Client: A histidine stands out on the helical part of this site, touched by both an aromatic ring and an acidic side chain of my 93-residue minibinder. The target is a NIPSNAP domain-containing protein from Candidatus Thorarchaeota.

Target: MTIVMLYHTTVKPDAAEIMDEIRNGFKVLYKKYGINVLGHWKSVEQPNESYYMVQYTSEDDYQQKTQALHDDEQYLRFTSQLNEIRTDFKSTKLTPK

Starting binder: SAKDVKDVSLKKLIEKGKISEEALVRIFRLLVFLADIGFFKQAKELKEAIEKGDLELADEIFNSIKDSGLDESEKKRLEEGQKEVAEAFKEAQ

Modelled complex:
């Protein structure tokens, strides 16, 4: 059963452009592991908030690829950089209806 | 490796001889895992406890997360992480 992850990231108000640059790095990593990026959006009223959606083909696909990301040194590096500016983060697991 | 972790505060633990470089990587992976599954705030609190060497507070935070209704895979990973933190400080002694 298809799994969609919705990520909602909030960064410091003056770091919105830095967030966008770091997210470009994450996009390369998702492609590397065959993770389908459904979209990337910025809040119109709050430019320091972004939403990112990715799709996995099953729970097993999600678990395997998420583990691979967590073992990836570039993923750790980008997450470390994001943590310097990230003030909130929410993840939501969704299934299609 | 430890070079890919840019967290200055956690790296100070290596400089003080409190944890190894390998333990730093394991701890950071744990913090990333917790944030990614929805415990961002608790991951930050856990990081701060670890930076202070306050393992009692770290255990309290782990227990709070365990009580949050994790699935079996998440619970297993969290329990492994808790052991990794405890071992990290023993390995450096």

Consultant: That is the target's His70. Every structure and outcome we discuss is computed, and none is measured in an experiment. The binder's second helix lays Phe28 and Val32 against a helical stretch of the target that includes Tyr75, Leu76, Thr79 and Ser80, while its third helix meets target residues Arg86 to Phe89. Each round mutates the template, meaning the best binder so far.

Client: What does F33R do? The binder's Phe33, in helix 2, is the ring resting on that histidine.

Consultant: It is predicted to be helpful, and joins the template. Arg33 still lies against the target's His70 and adds hydrogen bonds to it and to Gln63. This polar patch probably suits a long side chain that can both pack and donate hydrogen bonds.

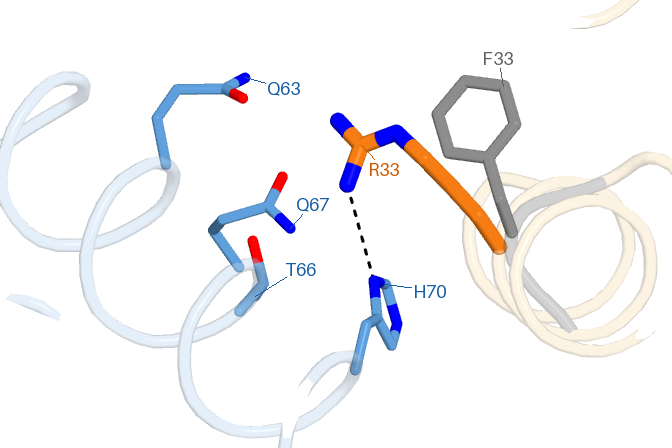
F33R, with the old side chain gray, the new one orange, and target Gln63, Thr66, Gln67 and His70 blue. The close-ups each come from a single predicted structure, whose polar contacts are dashed; the text counts only contacts that most of the models share.

Client: And D4N/R29W? The binder's loop residue Asp4 sits against target Glu73 and forms a salt bridge with target Arg77. Its Arg29, in helix 2, touches target Leu76 and hydrogen-bonds to the His70 backbone.

Consultant: This pair is far less likely to bind, by the model, and has no reliable placement. Losing the salt bridge or replacing a flexible donor with a bulky ring could each matter.

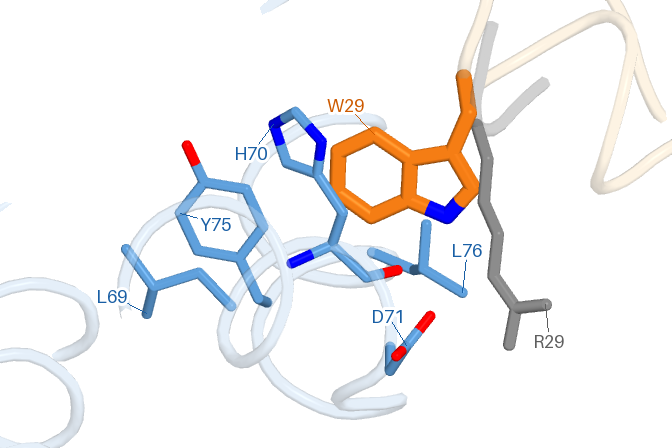
R29W beside target Leu69, His70, Asp71, Tyr75 and Leu76.

Client: What about F40R? Phe40, in the binder's third helix, lies across target Arg86, Thr87, Asp88 and Phe89.

Consultant: That is predicted to be very harmful. No convincing complex emerges. I infer that this strand surface prefers a flat ring to a flexible, charged chain, even with the target's acidic Asp88 nearby.

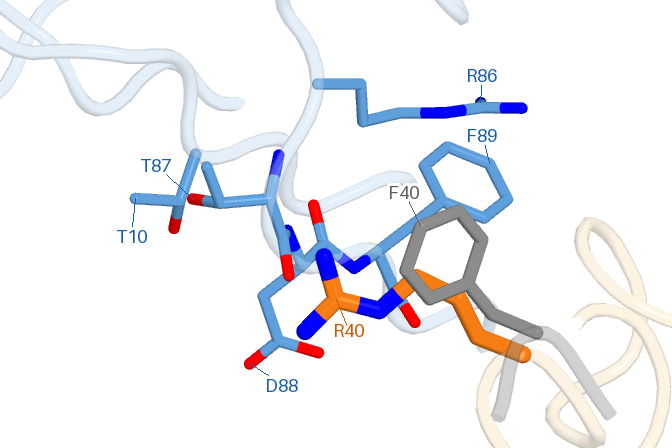
F40R laid onto the earlier pose, with target Thr10, Arg86, Thr87, Asp88 and Phe89.

Client: How does A35L fare? The binder's Ala35, in helix 2, only grazes target Arg86, Phe89 and Ser91.

Consultant: By the model, binding becomes much less likely, and the binder's position is uncertain. Light contact need not mean spare room, and leucine may be too large here.

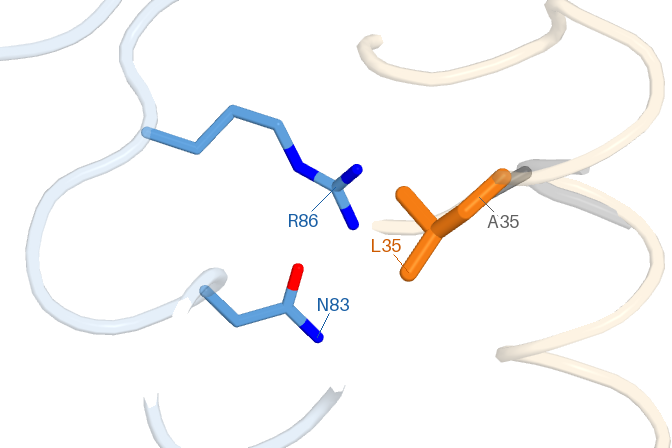
A35L near target Asn83 and Arg86.

Client: Consider K6V/F40Y. The binder's loop residue Lys6 touches target Ser80, bonds to it through the backbone, and sits near the target's positive Arg77. Binder Phe40 covers the stretch from Arg86 to Phe89.

Consultant: Together they are predicted to be helpful, and both enter the template. Tyr40 keeps the ring's contacts and adds a hydrogen bond to the target's Arg86 backbone, while Val6 just brushes Ser80. Binder Asp7 now bonds to target Asn83 and binder Arg29 settles against His70, though binder Ser1 loses its bond to Glu73. The new hydroxyl and relief of charge repulsion are both plausible causes, so neither mutation gets sole credit.

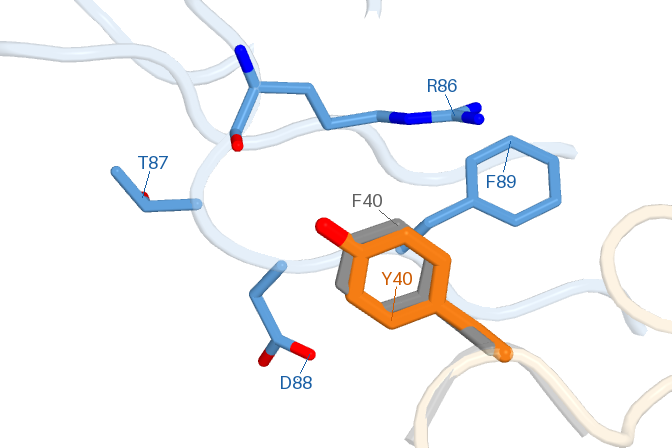
F40Y against target Arg86, Thr87, Asp88 and Phe89.

Client: What of D4I/D36S? Binder Asp4 now only skims target Arg77. Asp36, in the binder's second helix, hydrogen-bonds to target His70 and Tyr75, with a backbone bond to Ser91.

Consultant: The combination is predicted to be very harmful, with no dependable docking. Serine is probably too short to bridge the histidine and tyrosine as a carboxylate does, but this round cannot separate the mutations.

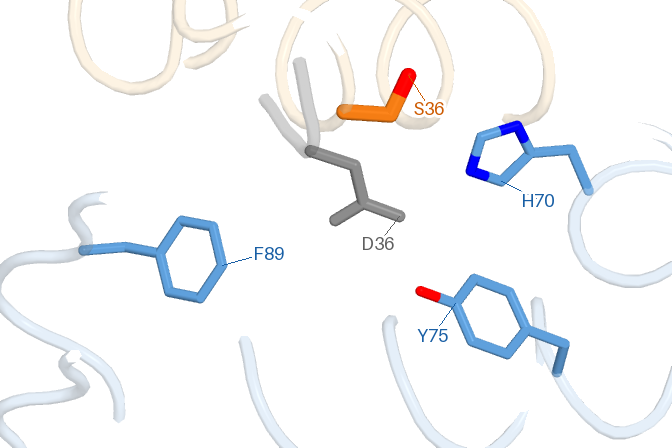
D36S overlaid on the earlier pose, with target His70, Tyr75 and Phe89.

Client: Then D4I alone, replacing that faint touch on target Arg77?

Consultant: It is less likely to bind, by the model. Ile4 has no lasting target contact, and binder Arg29 loses its hold on His70, for no obvious reason. The drop is smaller than with the pair, suggesting that D36S adds harm of its own.

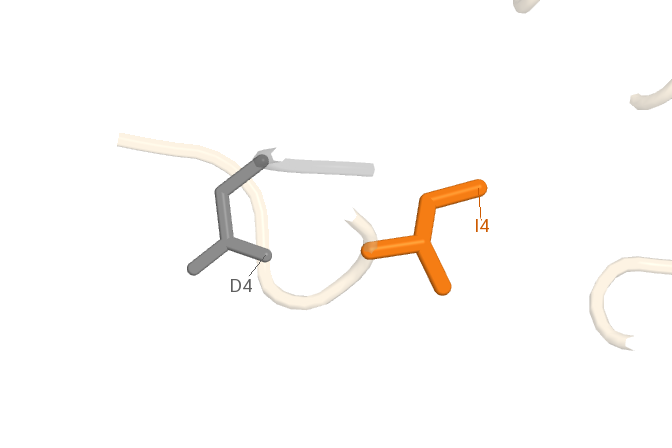
D4I, with the old binder laid onto the new pose and no target residue close enough to draw.

Client: Next door is V5T. The binder's Val5 nestles among target Glu73, Leu76 and Arg77.

Consultant: That is predicted to be harmless but no gain, so the template keeps valine. Thr5 retains only the contact with target Arg77. Its similar branched shape may be enough in this loop.

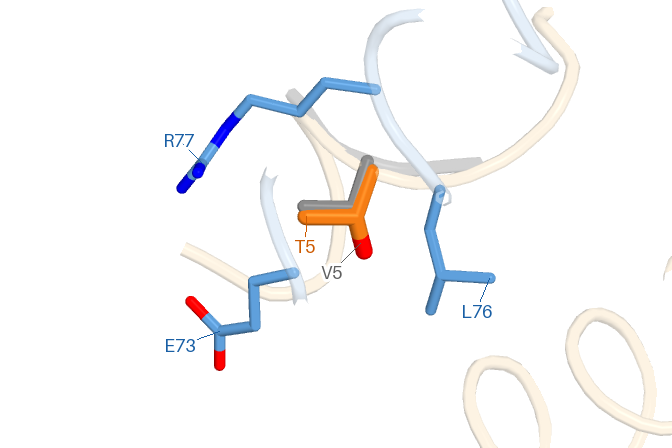
V5T with target Glu73, Leu76 and Arg77.

Client: And F89Y? This is the binder's own Phe89, in helix 5, which has no consistent contact with the target.

Consultant: Binding is about as likely as before, by the model, and the template stays. Tyr89 also remains off the interface. Binder Tyr40 loses its bond to Arg86 and its contact with Thr87, which hints that these are not essential.

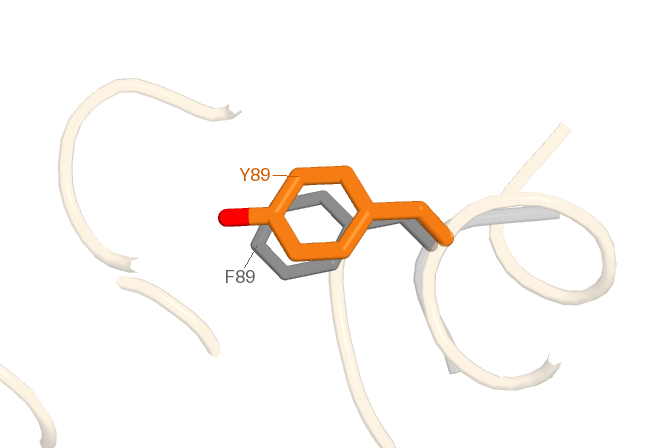
F89Y on the binder, with no target residue within drawing range.

Client: In the same helix, what about R77N? The binder's Arg77 hydrogen-bonds to target Gln67.

Consultant: The mutation is predicted to be neutral and is not carried forward. The shorter asparagine makes no stable contact with the target, so that bond probably contributes little.

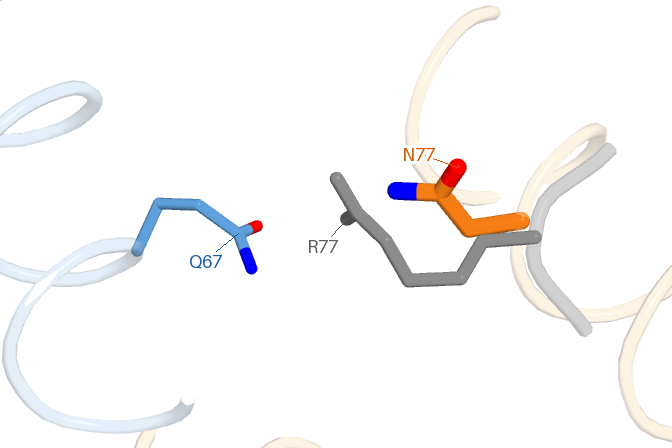
R77N on the binder, near target Gln67.

Client: How about D4W/D36S? Again binder Asp4 skims target Arg77, while binder Asp36 links to His70, Tyr75 and Ser91.

Consultant: This design is far less likely to bind, by the model, and cannot be placed with confidence. Both variants carrying Ser36 fare alike, which fits a need for the aspartate, though the tryptophan's share is unknown.

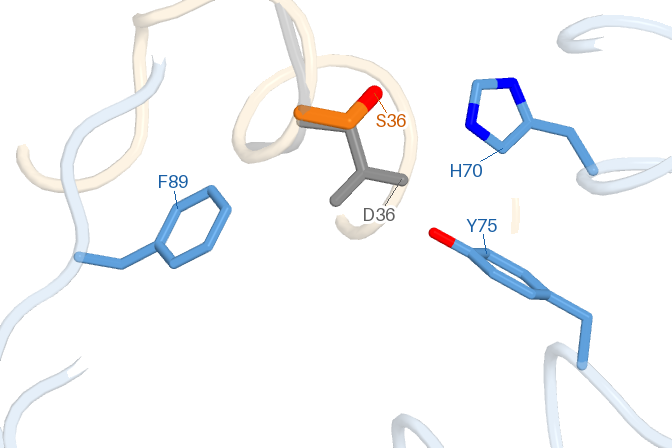
D36S set on the earlier pose, beside target His70, Tyr75 and Phe89.

Client: What happens with R33L/Y40L? Binder Arg33 leans on and bonds to target His70. Binder Tyr40 covers Arg86 to Phe89 and bonds to the Arg86 backbone.

Consultant: It is predicted to be severely harmful, leaving no trustworthy arrangement to inspect. Leucine offers neither side-chain hydrogen bonds nor a flat face, which could cost at either position.

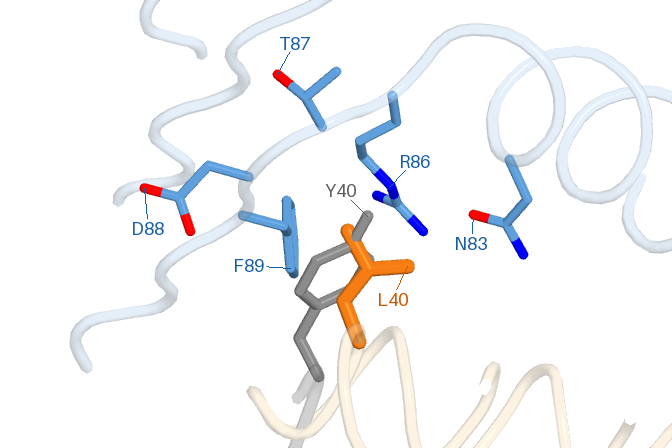
Y40L with target Asn83, Arg86, Thr87, Asp88 and Phe89.

Client: And F28I/Y40P? The binder's Phe28, in helix 2, rests on target Leu76 and Ser80, and its Tyr40 lies along that same strand.

Consultant: By the model, these make binding much less likely. No clear binding mode appears. Proline removes the aromatic ring and may disturb helix 3, while isoleucine has less reach than phenylalanine; either could be responsible.

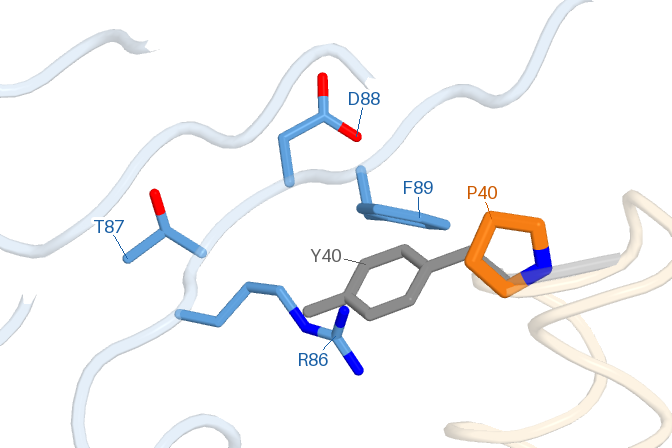
Y40P superposed on the earlier pose, with target Arg86, Thr87, Asp88 and Phe89.

Client: What about F28K/A35Y, both in binder helix 2? Phe28 meets target Leu76 and Ser80, and Ala35 lightly touches target Phe89.

Consultant: The pair is predicted to be strongly harmful, and its placement is unresolved. Lysine would bring a charge to a greasy leucine, and tyrosine might crowd the interface, but I cannot apportion the loss.

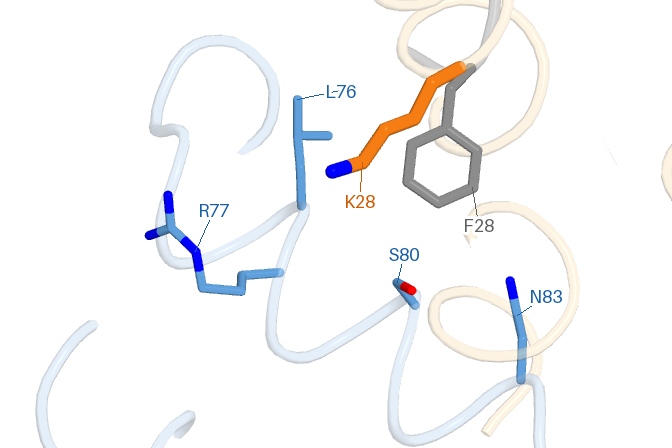
F28K laid onto the earlier pose, among target Leu76, Arg77, Ser80 and Asn83.

Client: Take D7A/F28I. The binder's loop residue Asp7 touches and hydrogen-bonds to target Asn83, while its Phe28 spans Leu76 and Ser80.

Consultant: Binding is far less likely, by the model. Ala7 loses hold of the target, and Ile28 reaches only Leu76. Binder Arg29 also lets go of His70, and binder Arg77 of Gln67, so shortening these side chains together may unsettle the wider interface.

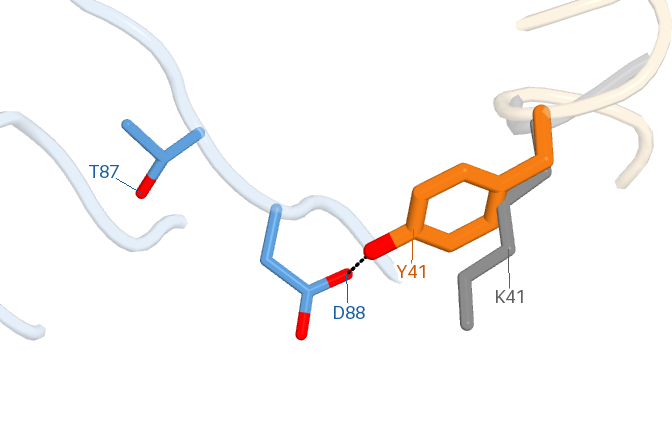
K41Y with target Thr87 and Asp88.

Client: Before moving on, I skipped the round that comes just ahead of that pair, K41Y. The binder's Lys41, in helix 3, grazes target Asp88.

Consultant: It is predicted to be harmless, without improving on the template. Tyr41 hydrogen-bonds to Asp88, but that bond may merely replace one to water. Neither it nor D7A/F28I is carried forward.

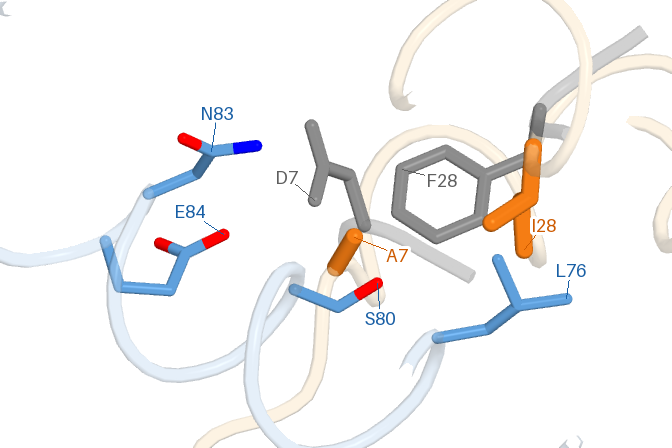
D7A/F28I with target Leu76, Ser80, Asn83 and Glu84.

Client: How does A35L do on the current template, where binder Ala35 just brushes target Phe89?

Consultant: Once more it is predicted to be very harmful. Leu35 makes only glancing contact with target Asn83, Arg86, Phe89 and Ser91. Binder Asp7 trades Asn83 for a backbone bond to Ser80, and binder Arg29 stops resting on His70, although Arg33 gains a bond to target Gln67. The extra bulk seems to displace neighbors without fitting snugly itself.

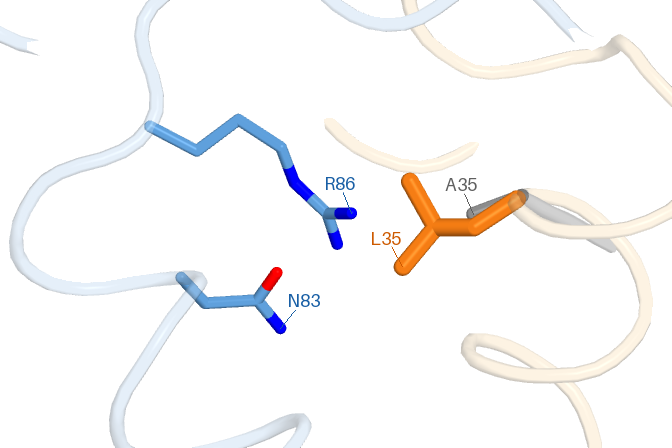
A35L beside target Asn83 and Arg86.

Client: And D7G, removing the binder side chain that bonds to target Asn83?

Consultant: That design is less likely to bind, by the model. Binder Gly7 and Val5 both form backbone bonds to target Ser80. These apparently do not make up for the lost Asn83 contact, and glycine may also loosen the loop.

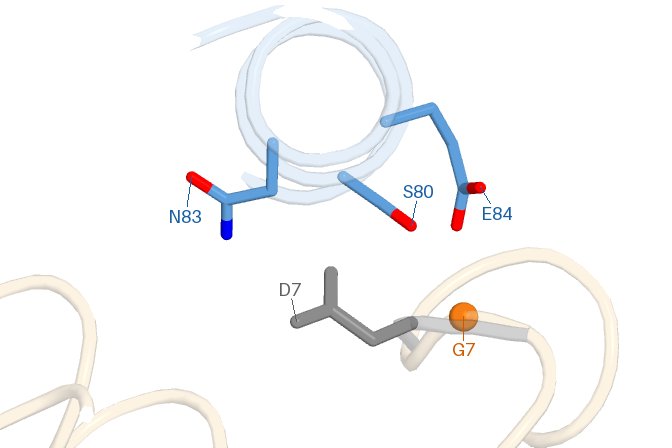
D7G near target Ser80, Asn83 and Glu84.

Client: What does Y40E do, given binder Tyr40's bond to the Arg86 backbone and its contacts through to target Phe89?

Consultant: It is predicted to be highly harmful, with no credible complex. Glutamate gives up the ring and would put negative charge near target Asp88. Since arginine also fares badly here, losing the ring is the likelier common cause.

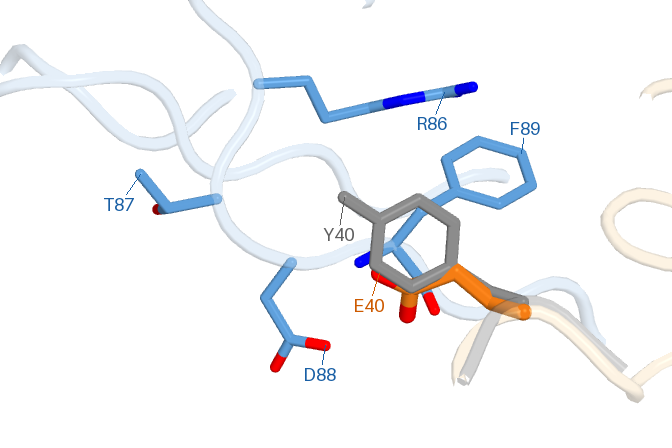
Y40E overlaid on the earlier pose, with target Arg86, Thr87, Asp88 and Phe89.

Client: Which design comes out best overall?

Consultant: The one carrying K6V/F33R/F40Y, which is far more likely to bind than the starting design, by the model, and has a confidently predicted interface.

Final binder: SAKDVVDVSLKKLIEKGKISEEALVRIFRLLVRLADIGFYKQAKELKEAIEKGDLELADEIFNSIKDSGLDESEKKRLEEGQKEVAEAFKEAQ

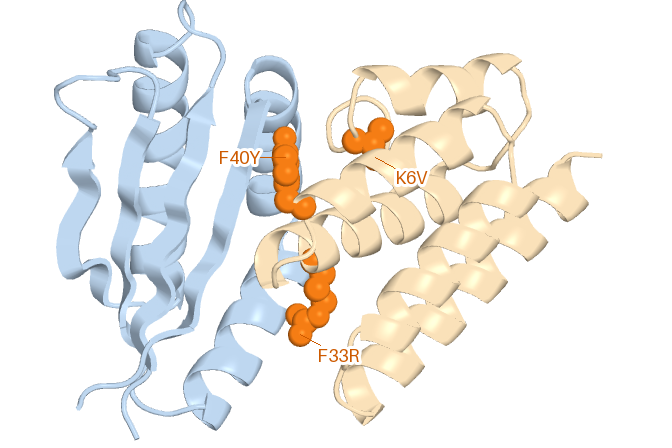
The final complex, with the target pale blue, the binder pale orange and the side chains changed by K6V/F33R/F40Y as orange spheres.

Client: So what does this target want from a binder?

Consultant: The predictions favor polar partners around target His70: an aspartate at binder position 36 that also reaches Tyr75, and arginines at 29 and 33 that both pack and hydrogen-bond. They favor an aromatic ring at binder position 40 over the target's Arg86 to Phe89, a small residue at 35, and an aspartate at 7 facing target Asn83. Binder Phe28 and Val32 supply hydrophobic cover for target Leu76, though Phe28 changes only in pairs and Val32 is never varied.

Binder positions 5, 41, 77 and 89 tolerate the substitutions tried. The predictions argue against bulk at 35, charge at 40, isoleucine at 4, and trimming the aspartates at 7 and 36.